# Substitutions in a minibinder against SH3 domain-containing protein 1-like isoform X2

The target was SH3 domain-containing protein 1-like isoform X2 from Mesangiospermae, possibly a single domain of it.

Target sequence: MEAIKKQATKLREQVAKQQQAVLRHLGHFSNEDITVDEAELQCHQKLQDLYISTKAAKHLQRNIVRGIEGFIATSSKLLEIARKLADDCCKYGAESQTTDSSLARAALQFGKSHKLMEDERETLLGILGEQVSNM

Starting binder sequence: MSESEKRIAEAFEKLKSYIREGFETAYEQAEELLELAGVMGFPALQAFAEKLLEEIEEDMEEFE

Backbone model:
């Protein structure tokens, strides 16, 4: 009975010391004392602020994903248009080789070069799409 | 056009990194508040902090 009471007294003193250290820390640099009720209000406010800021960050993340998805979709439409242009130039250049004209050679060179450029662009858009999917 | 797409991808990677760092910082701060609430005997705030830690952890997993 006596040993249990002594142990309980020591535990209460350790808890009070820890609580006093917390109150000093929350009282800022000047060793300003605050009450337990003020400490509870501060803790609650900080938790609420973290909750709000975390939810705002999650919302921002979701909006960025939607924005990048829209960018990929629009860029893919432009890619389709650019490929058609390159294909039309290649067709003209290939069908006009018998005349050996500077336009036919230029069209074929342009079409082949830009087909390769659009393939590289498609690869980049694919990588971006994978990055967005890993959310 | 291709340069613009590269810049957007780079910006997206930076934003992902900063958002993850923000969640990591918030997790550390919530852990500190959980310990503080435990020392001071604020059981409702302990429960709040525990729930917040779980939600932050879930949010960080969405980046992997």
């Amino acid at each position: 009975m006596e040993a249990i009471k002594k142990q309980a007294t020591k535990l209460r003193e350790q808890v009070a010391k820890q609580q006093q250290a917390v109150l000093r820390h929350l009282g800022h640099f000047s060793n300003e004392d605050i009450t337990v009720d003020e400490a509870e209000l501060q803790c609650h406010q900080k938790l609420q602020d973290l909750y709000i800021s975390t939810k705002a960050a999650k919302h921002l993340q979701r909006n960025i994903v939607r924005g990048i998805e829209g960018f990929i979709a629009t860029s893919s439409k432009l890619l389709e248009i650019a490929r058609k242009l390159a294909d039309d130039c290649c067709k003209y250049g290939a069908e006009s080789q018998t005349t050996d004209s500077s336009l036919a050679r230029a069209a074929l060179q342009f079409g082949k070069s830009h087909k390769l450029m659009e393939d590289e662009r498609e690869t980049l858009l694919g990588i971006l799409g994978e990055q967005v999917s890993n959310m | 056009m291709s340069e613009s797409e590269k810049r957007i991808a780079e910006a997206f990677e930076k934003l992902k990194s900063y958002i993850r760092e923000g969640f990591e910082t918030a997790y550390e701060q919530a852990e500190e508040l959980l310990e503080l609430a435990g020392v001071m005997g604020f059981p409702a705030l302990q429960a709040f902090a525990e729930k917040l830690l779980e939600e932050i952890e879930e949010d960080m997993e969405e980046f992997e």

Nothing was measured experimentally: all structures and effects on binding are computational predictions.

## The middle of the interface and its edge

Trial 1 introduced F23D into the starting design, which served as the parent sequence. Phe23, in the binder's first helix, had rested against the target's Thr54, Ala57 and Lys58. Predicted binding was greatly reduced, and the variant could not be placed on the target with confidence. Aspartate is short and charged, and it was probably costly to shield from water in a site previously filled by a ring.

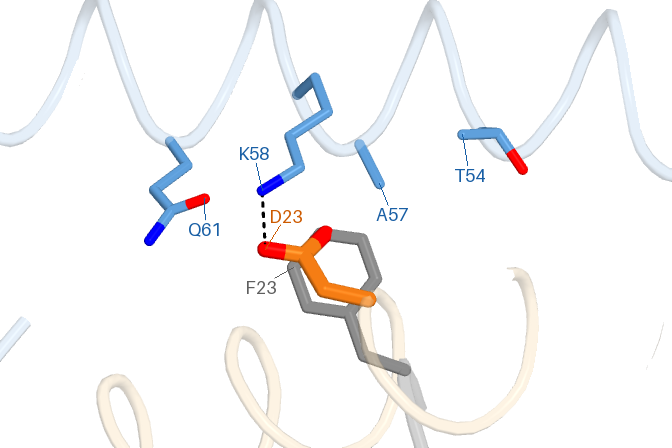
Close-up of F23D with target Thr54, Ala57, Lys58 and Gln61, showing the old side chain in gray, the new one in orange and target residues in blue. Each close-up shows one of several predicted models, with close polar atoms joined by dashes; a bond that most other predictions lack is treated as absent in the text.

Trial 2 combined Q29I/F48E. The binder's Gln29 had lain against target Leu50, while Phe48, in the second helix, had covered target His44, Leu47, Gln48 and Tyr51. The pair was predicted to be very harmful. Ile29 still reached Leu50; Glu48 hydrogen-bonded to His44 and kept Leu47, but lost the other two neighbors. A charge beside the nonpolar Leu47 may have been unfavorable, although the damage could have come from either substitution.

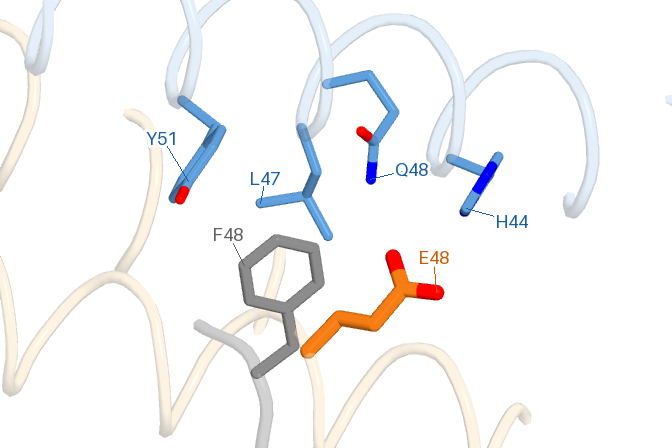
Close-up of F48E with target His44, Leu47, Gln48 and Tyr51.

Trial 3, F23Q, again replaced the binder ring that lay on target Thr54, Ala57 and Lys58. Predicted binding was essentially unchanged, and the parent sequence was retained. Gln23 gave up that packing and only grazed target Gln61. The ring was therefore dispensable, which suggests that aspartate's charge or short reach had caused the trouble in trial 1.

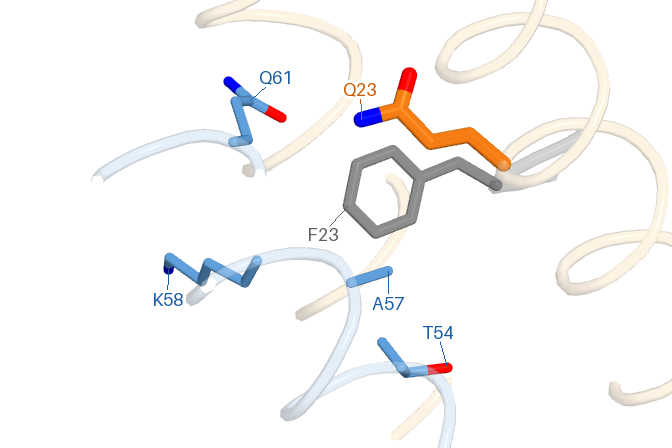
Close-up of F23Q with target Thr54, Ala57, Lys58 and Gln61.

In trial 4, E62Q removed a charge near the binder's C-terminus, where Glu62 had made only glancing contact with target Lys58 and Met135. The substitution was predicted to be harmless, but was not adopted. Gln62 brushed target Asn134 and Met135 just as lightly, so there seems to have been little at stake in this parent sequence.

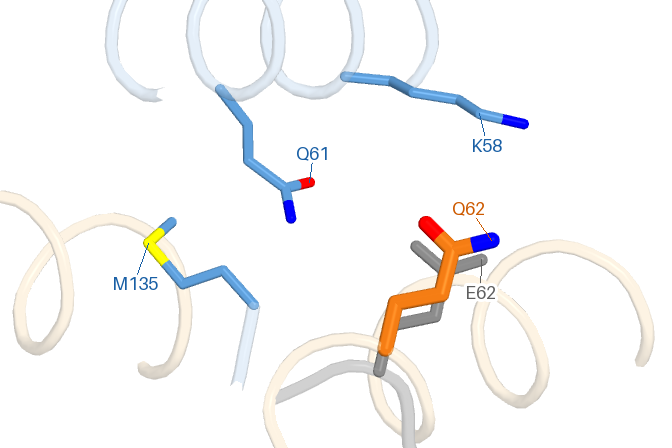
Close-up of E62Q with target Lys58, Gln61 and Met135.

Trial 5 made K16I, replacing a binder lysine that leaned on target Met135. By the model, the variant was about as likely to bind as the parent sequence, which stayed in place. Ile16 kept the contact, presumably doing the work of lysine's hydrocarbon stem. Elsewhere, binder Met1 gained packing against target Arg121, while binder Phe12 lost it against target Gln131 and Val132.

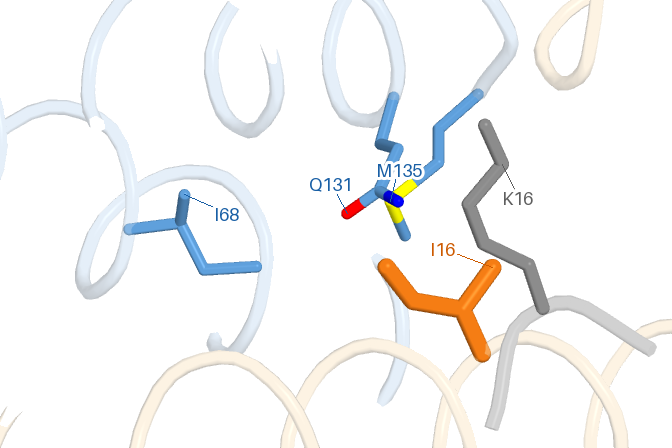
Close-up of K16I with target Ile68, Gln131 and Met135.

## Packing along both binder helices

Trial 6 paired F12I/A49M. The binder's Phe12 had sat among target Ile64, Ile68, Gln131, Val132 and Met135, and Ala49 had rested on target Leu47. Predicted binding was far weaker, with no reliable arrangement of the complex. Isoleucine may have underfilled the broad site of Phe12, or methionine may have crowded a space suited to alanine. The trial could not distinguish these explanations.

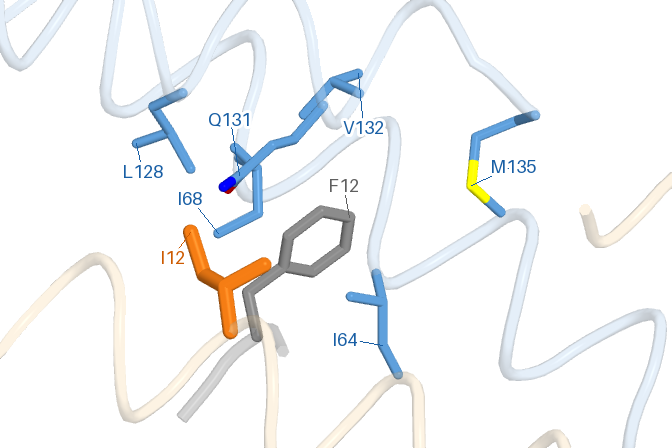
Close-up of F12I, with the variant laid onto the earlier design's pose, showing target Ile64, Ile68, Leu128, Gln131, Val132 and Met135.

In trial 7, M40Y altered the end of the binder's first helix, where Met40 had nestled against target Gln19, Val22, Leu23 and Val36. This was expected to hurt binding. Tyr40 found no consistent partner, and its neighbors also lost contacts: binder Leu36 with target Val22 and Leu26, and binder Val39 with target Gln18. A flexible methionine probably fitted where a rigid, wider ring could not.

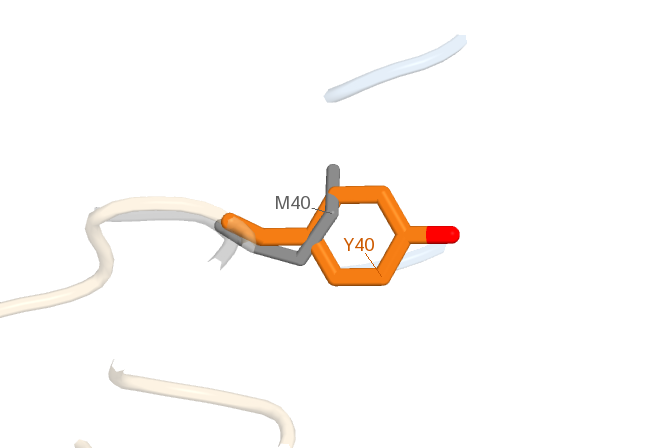
Close-up of M40Y, with the old binder laid onto the new pose and no target residue close enough to be drawn.

Trial 8 tested Q29Y alone, at the binder glutamine adjoining target Leu50. The variant was much less likely to bind, by the model, and its position on the target was uncertain. Tyrosine may have been too bulky here. Because this position could matter by itself, Q29I also remained a plausible cause of the loss in trial 2.

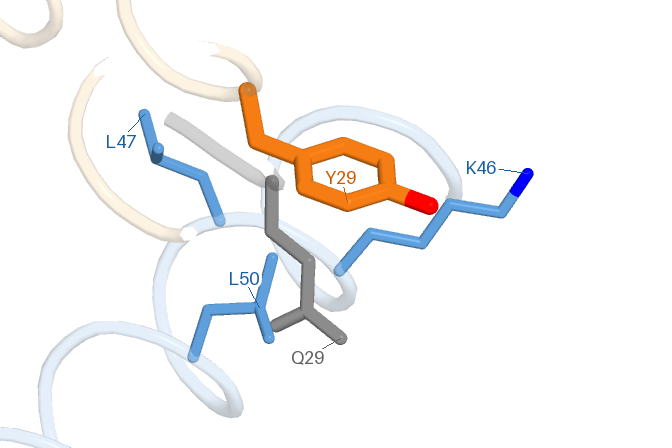
Close-up of Q29Y with target Lys46, Leu47 and Leu50.

Trial 9 replaced two binder leucines with L36M/L45F. Leu36 had contacted target Val22, Leu26 and Cys43, and Leu45 had contacted target Glu40, Cys43, His44 and Leu47. Predicted binding fell sharply, and no dependable model of the complex emerged. Both leucines met Cys43, so a longer chain and a larger ring may have overcrowded that region, though neither was tested separately.

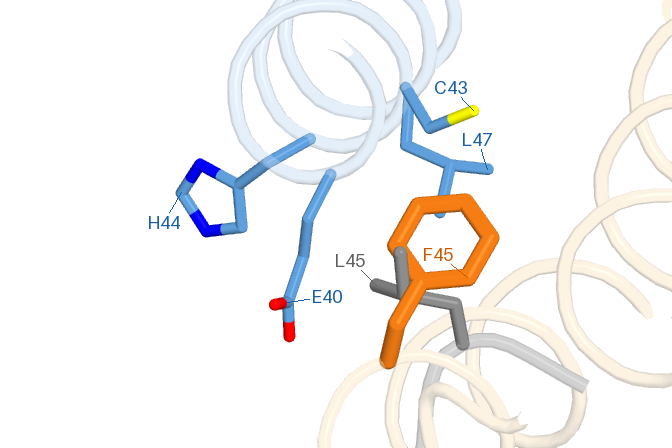
Close-up of L45F with target Glu40, Cys43, His44 and Leu47.

Trial 10 made I56T/F63I in the binder's second helix. Ile56 had only skimmed target Thr54, whereas Phe63 had lain against target Gln61 and Met135. Together the substitutions were expected to hurt binding severely. Thr56 remained marginal, and Ile63 made only faint contact with target Gln61, Asn134 and Met135. Farther away, binder Leu36 lost target Leu26 and Cys43, and binder Val39 lost its backbone hydrogen bond to target Gln19. Losing the ring, or weakening the binder's own core at position 56, may have shifted the whole binder.

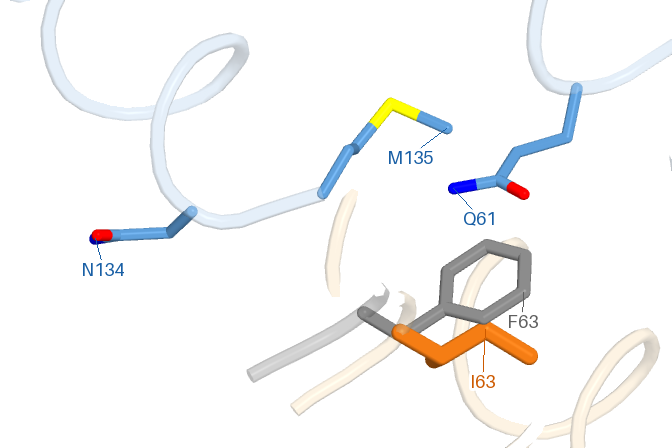
Close-up of F63I with target Gln61, Asn134 and Met135.

## The target helix from Glu40 to Gln61

Trial 11 placed F23M at the binder site facing target Thr54, Ala57 and Lys58. Predicted binding hardly moved, so the parent sequence stood. Met23 preserved the packing on Thr54 and Ala57. Binder Met1 gained target Arg121, and binder Phe63 lost target Met135. As with glutamine, a neutral side chain of moderate length appeared sufficient.

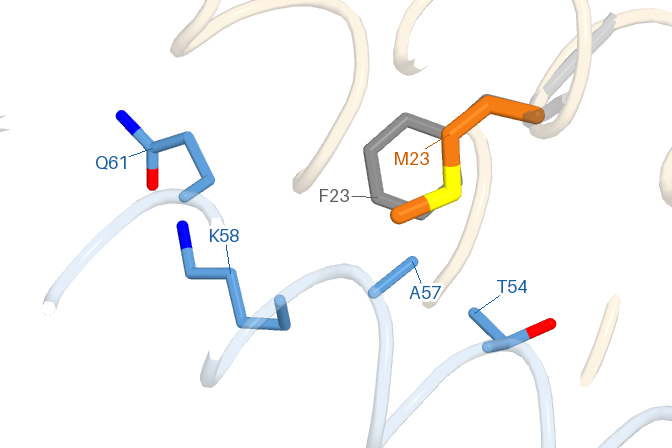
Close-up of F23M with target Thr54, Ala57, Lys58 and Gln61.

Trial 12, L52T, shortened a binder side chain that had touched target Leu50 and Tyr51. It was predicted to be neither helpful nor harmful and was set aside. Thr52 contacted target Leu47 and Tyr51, while binder Glu55 gained a hydrogen bond to Tyr51 and packing against Tyr51 and target Lys55. These gains may have offset lost contacts, including those of binder Leu45 with target Glu40 and binder Ala49 with Leu47.

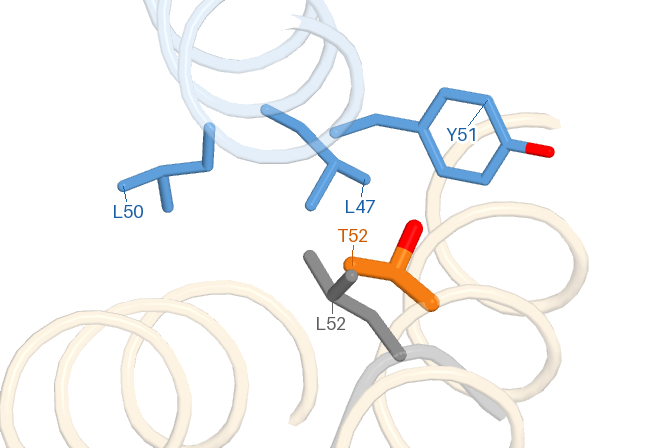
Close-up of L52T with target Leu47, Leu50 and Tyr51.

Trial 13 exchanged two binder rings through F23H/F48V. Phe23 had covered target Thr54, Ala57 and Lys58, and Phe48 had covered target His44, Leu47, Gln48 and Tyr51. Predicted binding was about the same, and neither substitution was kept. His23 hydrogen-bonded to target Gln61, Val48 retained only Leu47, and binder Lys6 gained target Leu124. A small nonpolar residue apparently sufficed at position 48 in this pairing, so the loss of that ring alone was an unlikely explanation for trial 2.

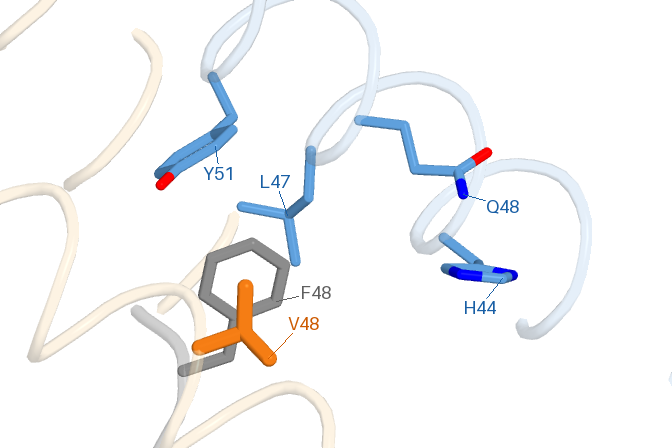
Close-up of F48V with target His44, Leu47, Gln48 and Tyr51.

In trial 14, L45E put a charge in place of the binder leucine lying against target Glu40, Cys43, His44 and Leu47. Predicted binding was improved, and this variant became the parent sequence. Glu45 kept all of those contacts and added a hydrogen bond to His44. Its hydrocarbon stem probably stood in for leucine while its carboxylate found a polar partner, a benefit that seemingly outweighed the nearby like charge of Glu40.

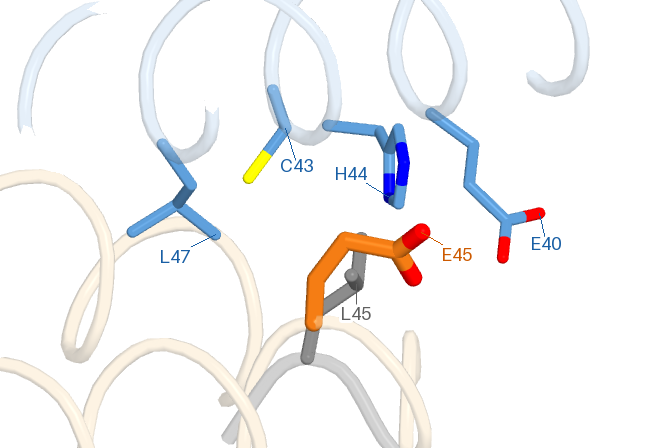
Close-up of L45E with target Glu40, Cys43, His44 and Leu47.

## Near the ends of the binder chain

Trial 15 added E55D/F63Y to the parent sequence carrying L45E. The binder's Glu55 had formed a salt bridge with target Lys55, and Phe63 had rested on target Gln61 and Met135. The pair was predicted to be harmless but offered no clear gain, and was dropped. Asp55 maintained the salt bridge, while Tyr63 kept the packing and formed a backbone-to-backbone hydrogen bond with Met135. Preserving the charge and the ring probably preserved their roles.

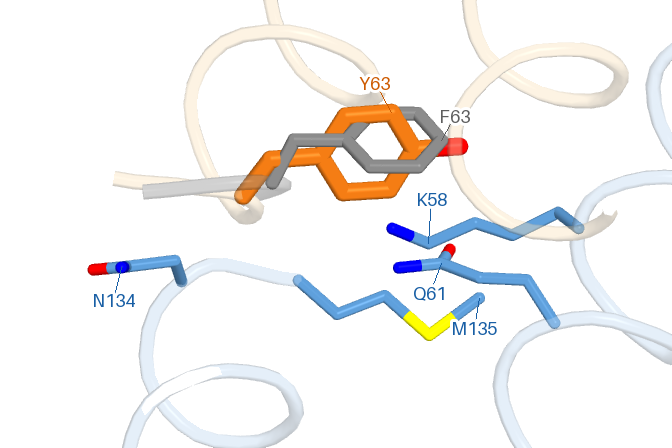
Close-up of F63Y with target Lys58, Gln61, Asn134 and Met135.

Trial 16 combined I8V/A26S. The binder's Ile8 had contacted target Phe71, and Ala26 had been just within reach of target Leu50 and Thr54. Predicted binding was effectively unchanged, as was the parent sequence. Val8 still met Phe71 and Ser26 stayed on the fringe, so these modest changes appeared to leave the fit intact.

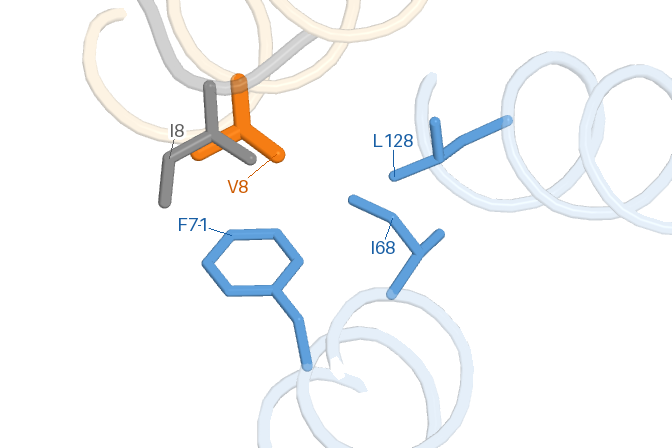
Close-up of I8V with target Ile68, Phe71 and Leu128.

Trial 17 made I8M/A9P early in the binder's first helix. Ile8 had lain on target Phe71, while Ala9 had scarcely reached target Leu128 and Gln131. Predicted binding was stronger, and both substitutions joined L45E in the parent sequence. Met8 touched Phe71 and Leu128. Pro9 packed against target Leu124, Ile127 and Leu128, with a backbone hydrogen bond to Gln131, although binder Glu5 lost packing against Phe71 and target Arg121. Fuller coverage of this nonpolar patch probably explained the gain, but the credit belonged to the pair. Proline usually disrupts helices and may have been tolerated because it lay near the start of one.

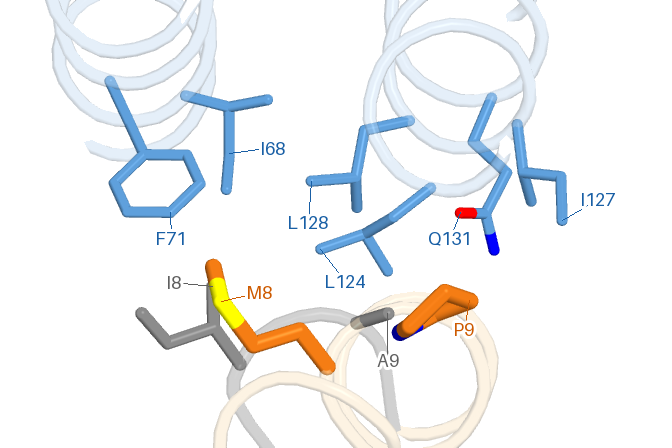
Close-up of I8M/A9P with target Ile68, Phe71, Leu124, Ile127, Leu128 and Gln131.

Trial 18, E64N, changed the binder's C-terminal residue, which had only brushed target Asn134. It was expected neither to help nor to hurt, and was not carried forward. Asn64 had no persistent contact with the target, consistent with a loose chain end that contributed little.

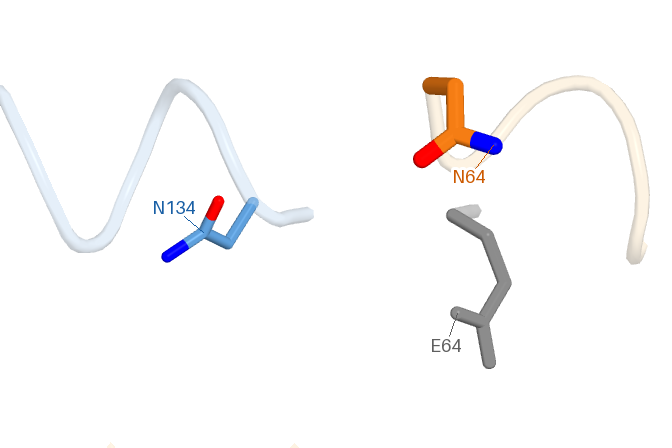
Close-up of E64N with target Asn134.

Trial 19 made E5D, shortening the binder glutamate that had formed a salt bridge with target Arg121. The model found the variant about as likely to bind, and the parent sequence was kept. Asp5 only grazed Arg121 and target Leu124. The salt bridge, at the edge of the interface, was probably worth little.

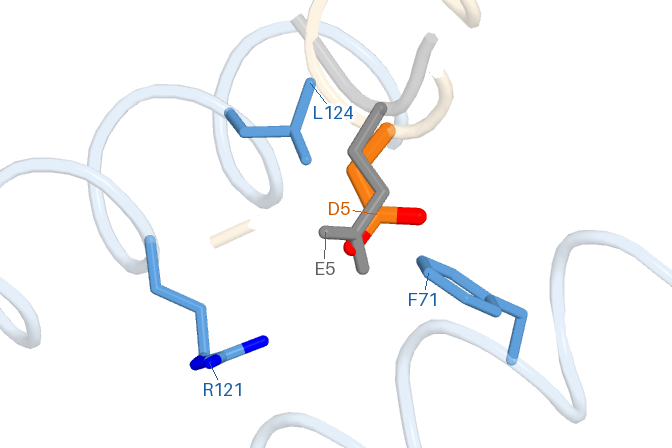
Close-up of E5D with target Phe71, Arg121 and Leu124.

## What the target wants from a binder

The best design was that of trial 17, carrying I8M/A9P/L45E. Its predicted binding was stronger than that of the starting design, and its interface was modelled with confidence.

Final binder sequence: MSESEKRMPEAFEKLKSYIREGFETAYEQAEELLELAGVMGFPAEQAFAEKLLEEIEEDMEEFE

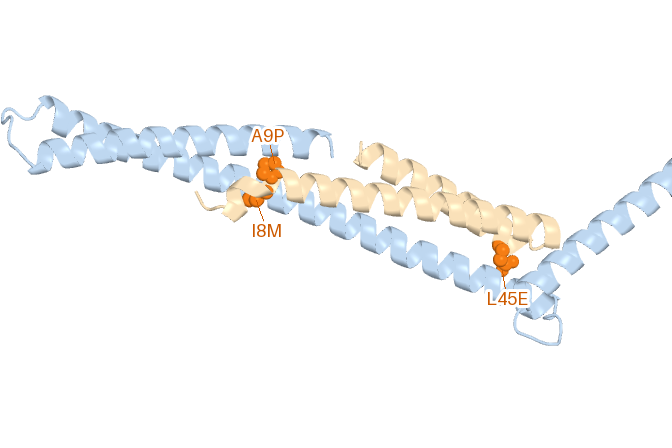
The whole final complex, with the target in pale blue, the binder in pale orange and the side chains that differ from the start as orange spheres.

The predictions favored closely fitted nonpolar packing at both ends of a long interface. At one end, binder Met8 and Pro9 together covered target Phe71, Leu124, Ile127 and Leu128, beside binder Phe12 on target Ile64, Ile68 and Val132. At the other, binder Leu36 and the flexible Met40 covered the patch around target Val22. Between them, binder Leu33, Phe48, Ala49 and Leu52 lined the target helix around Leu47 and Leu50.

Charge was favored where it added a partner without sacrificing packing, as with binder Glu45 beside target His44. Binder position 23 accepted phenylalanine, glutamine, methionine or, in a pair, histidine. Also in paired substitutions, position 48 accepted valine, position 55 either acid, and position 63 tyrosine. The single changes at binder positions 5, 16, 52, 62 and 64 made little predicted difference.

The predictions argued against aspartate at binder position 23 and tyrosine at positions 29 and 40. They also disfavored Q29I/F48E, F12I/A49M, L36M/L45F and I56T/F63I, although the responsible substitution in each pair remained unknown.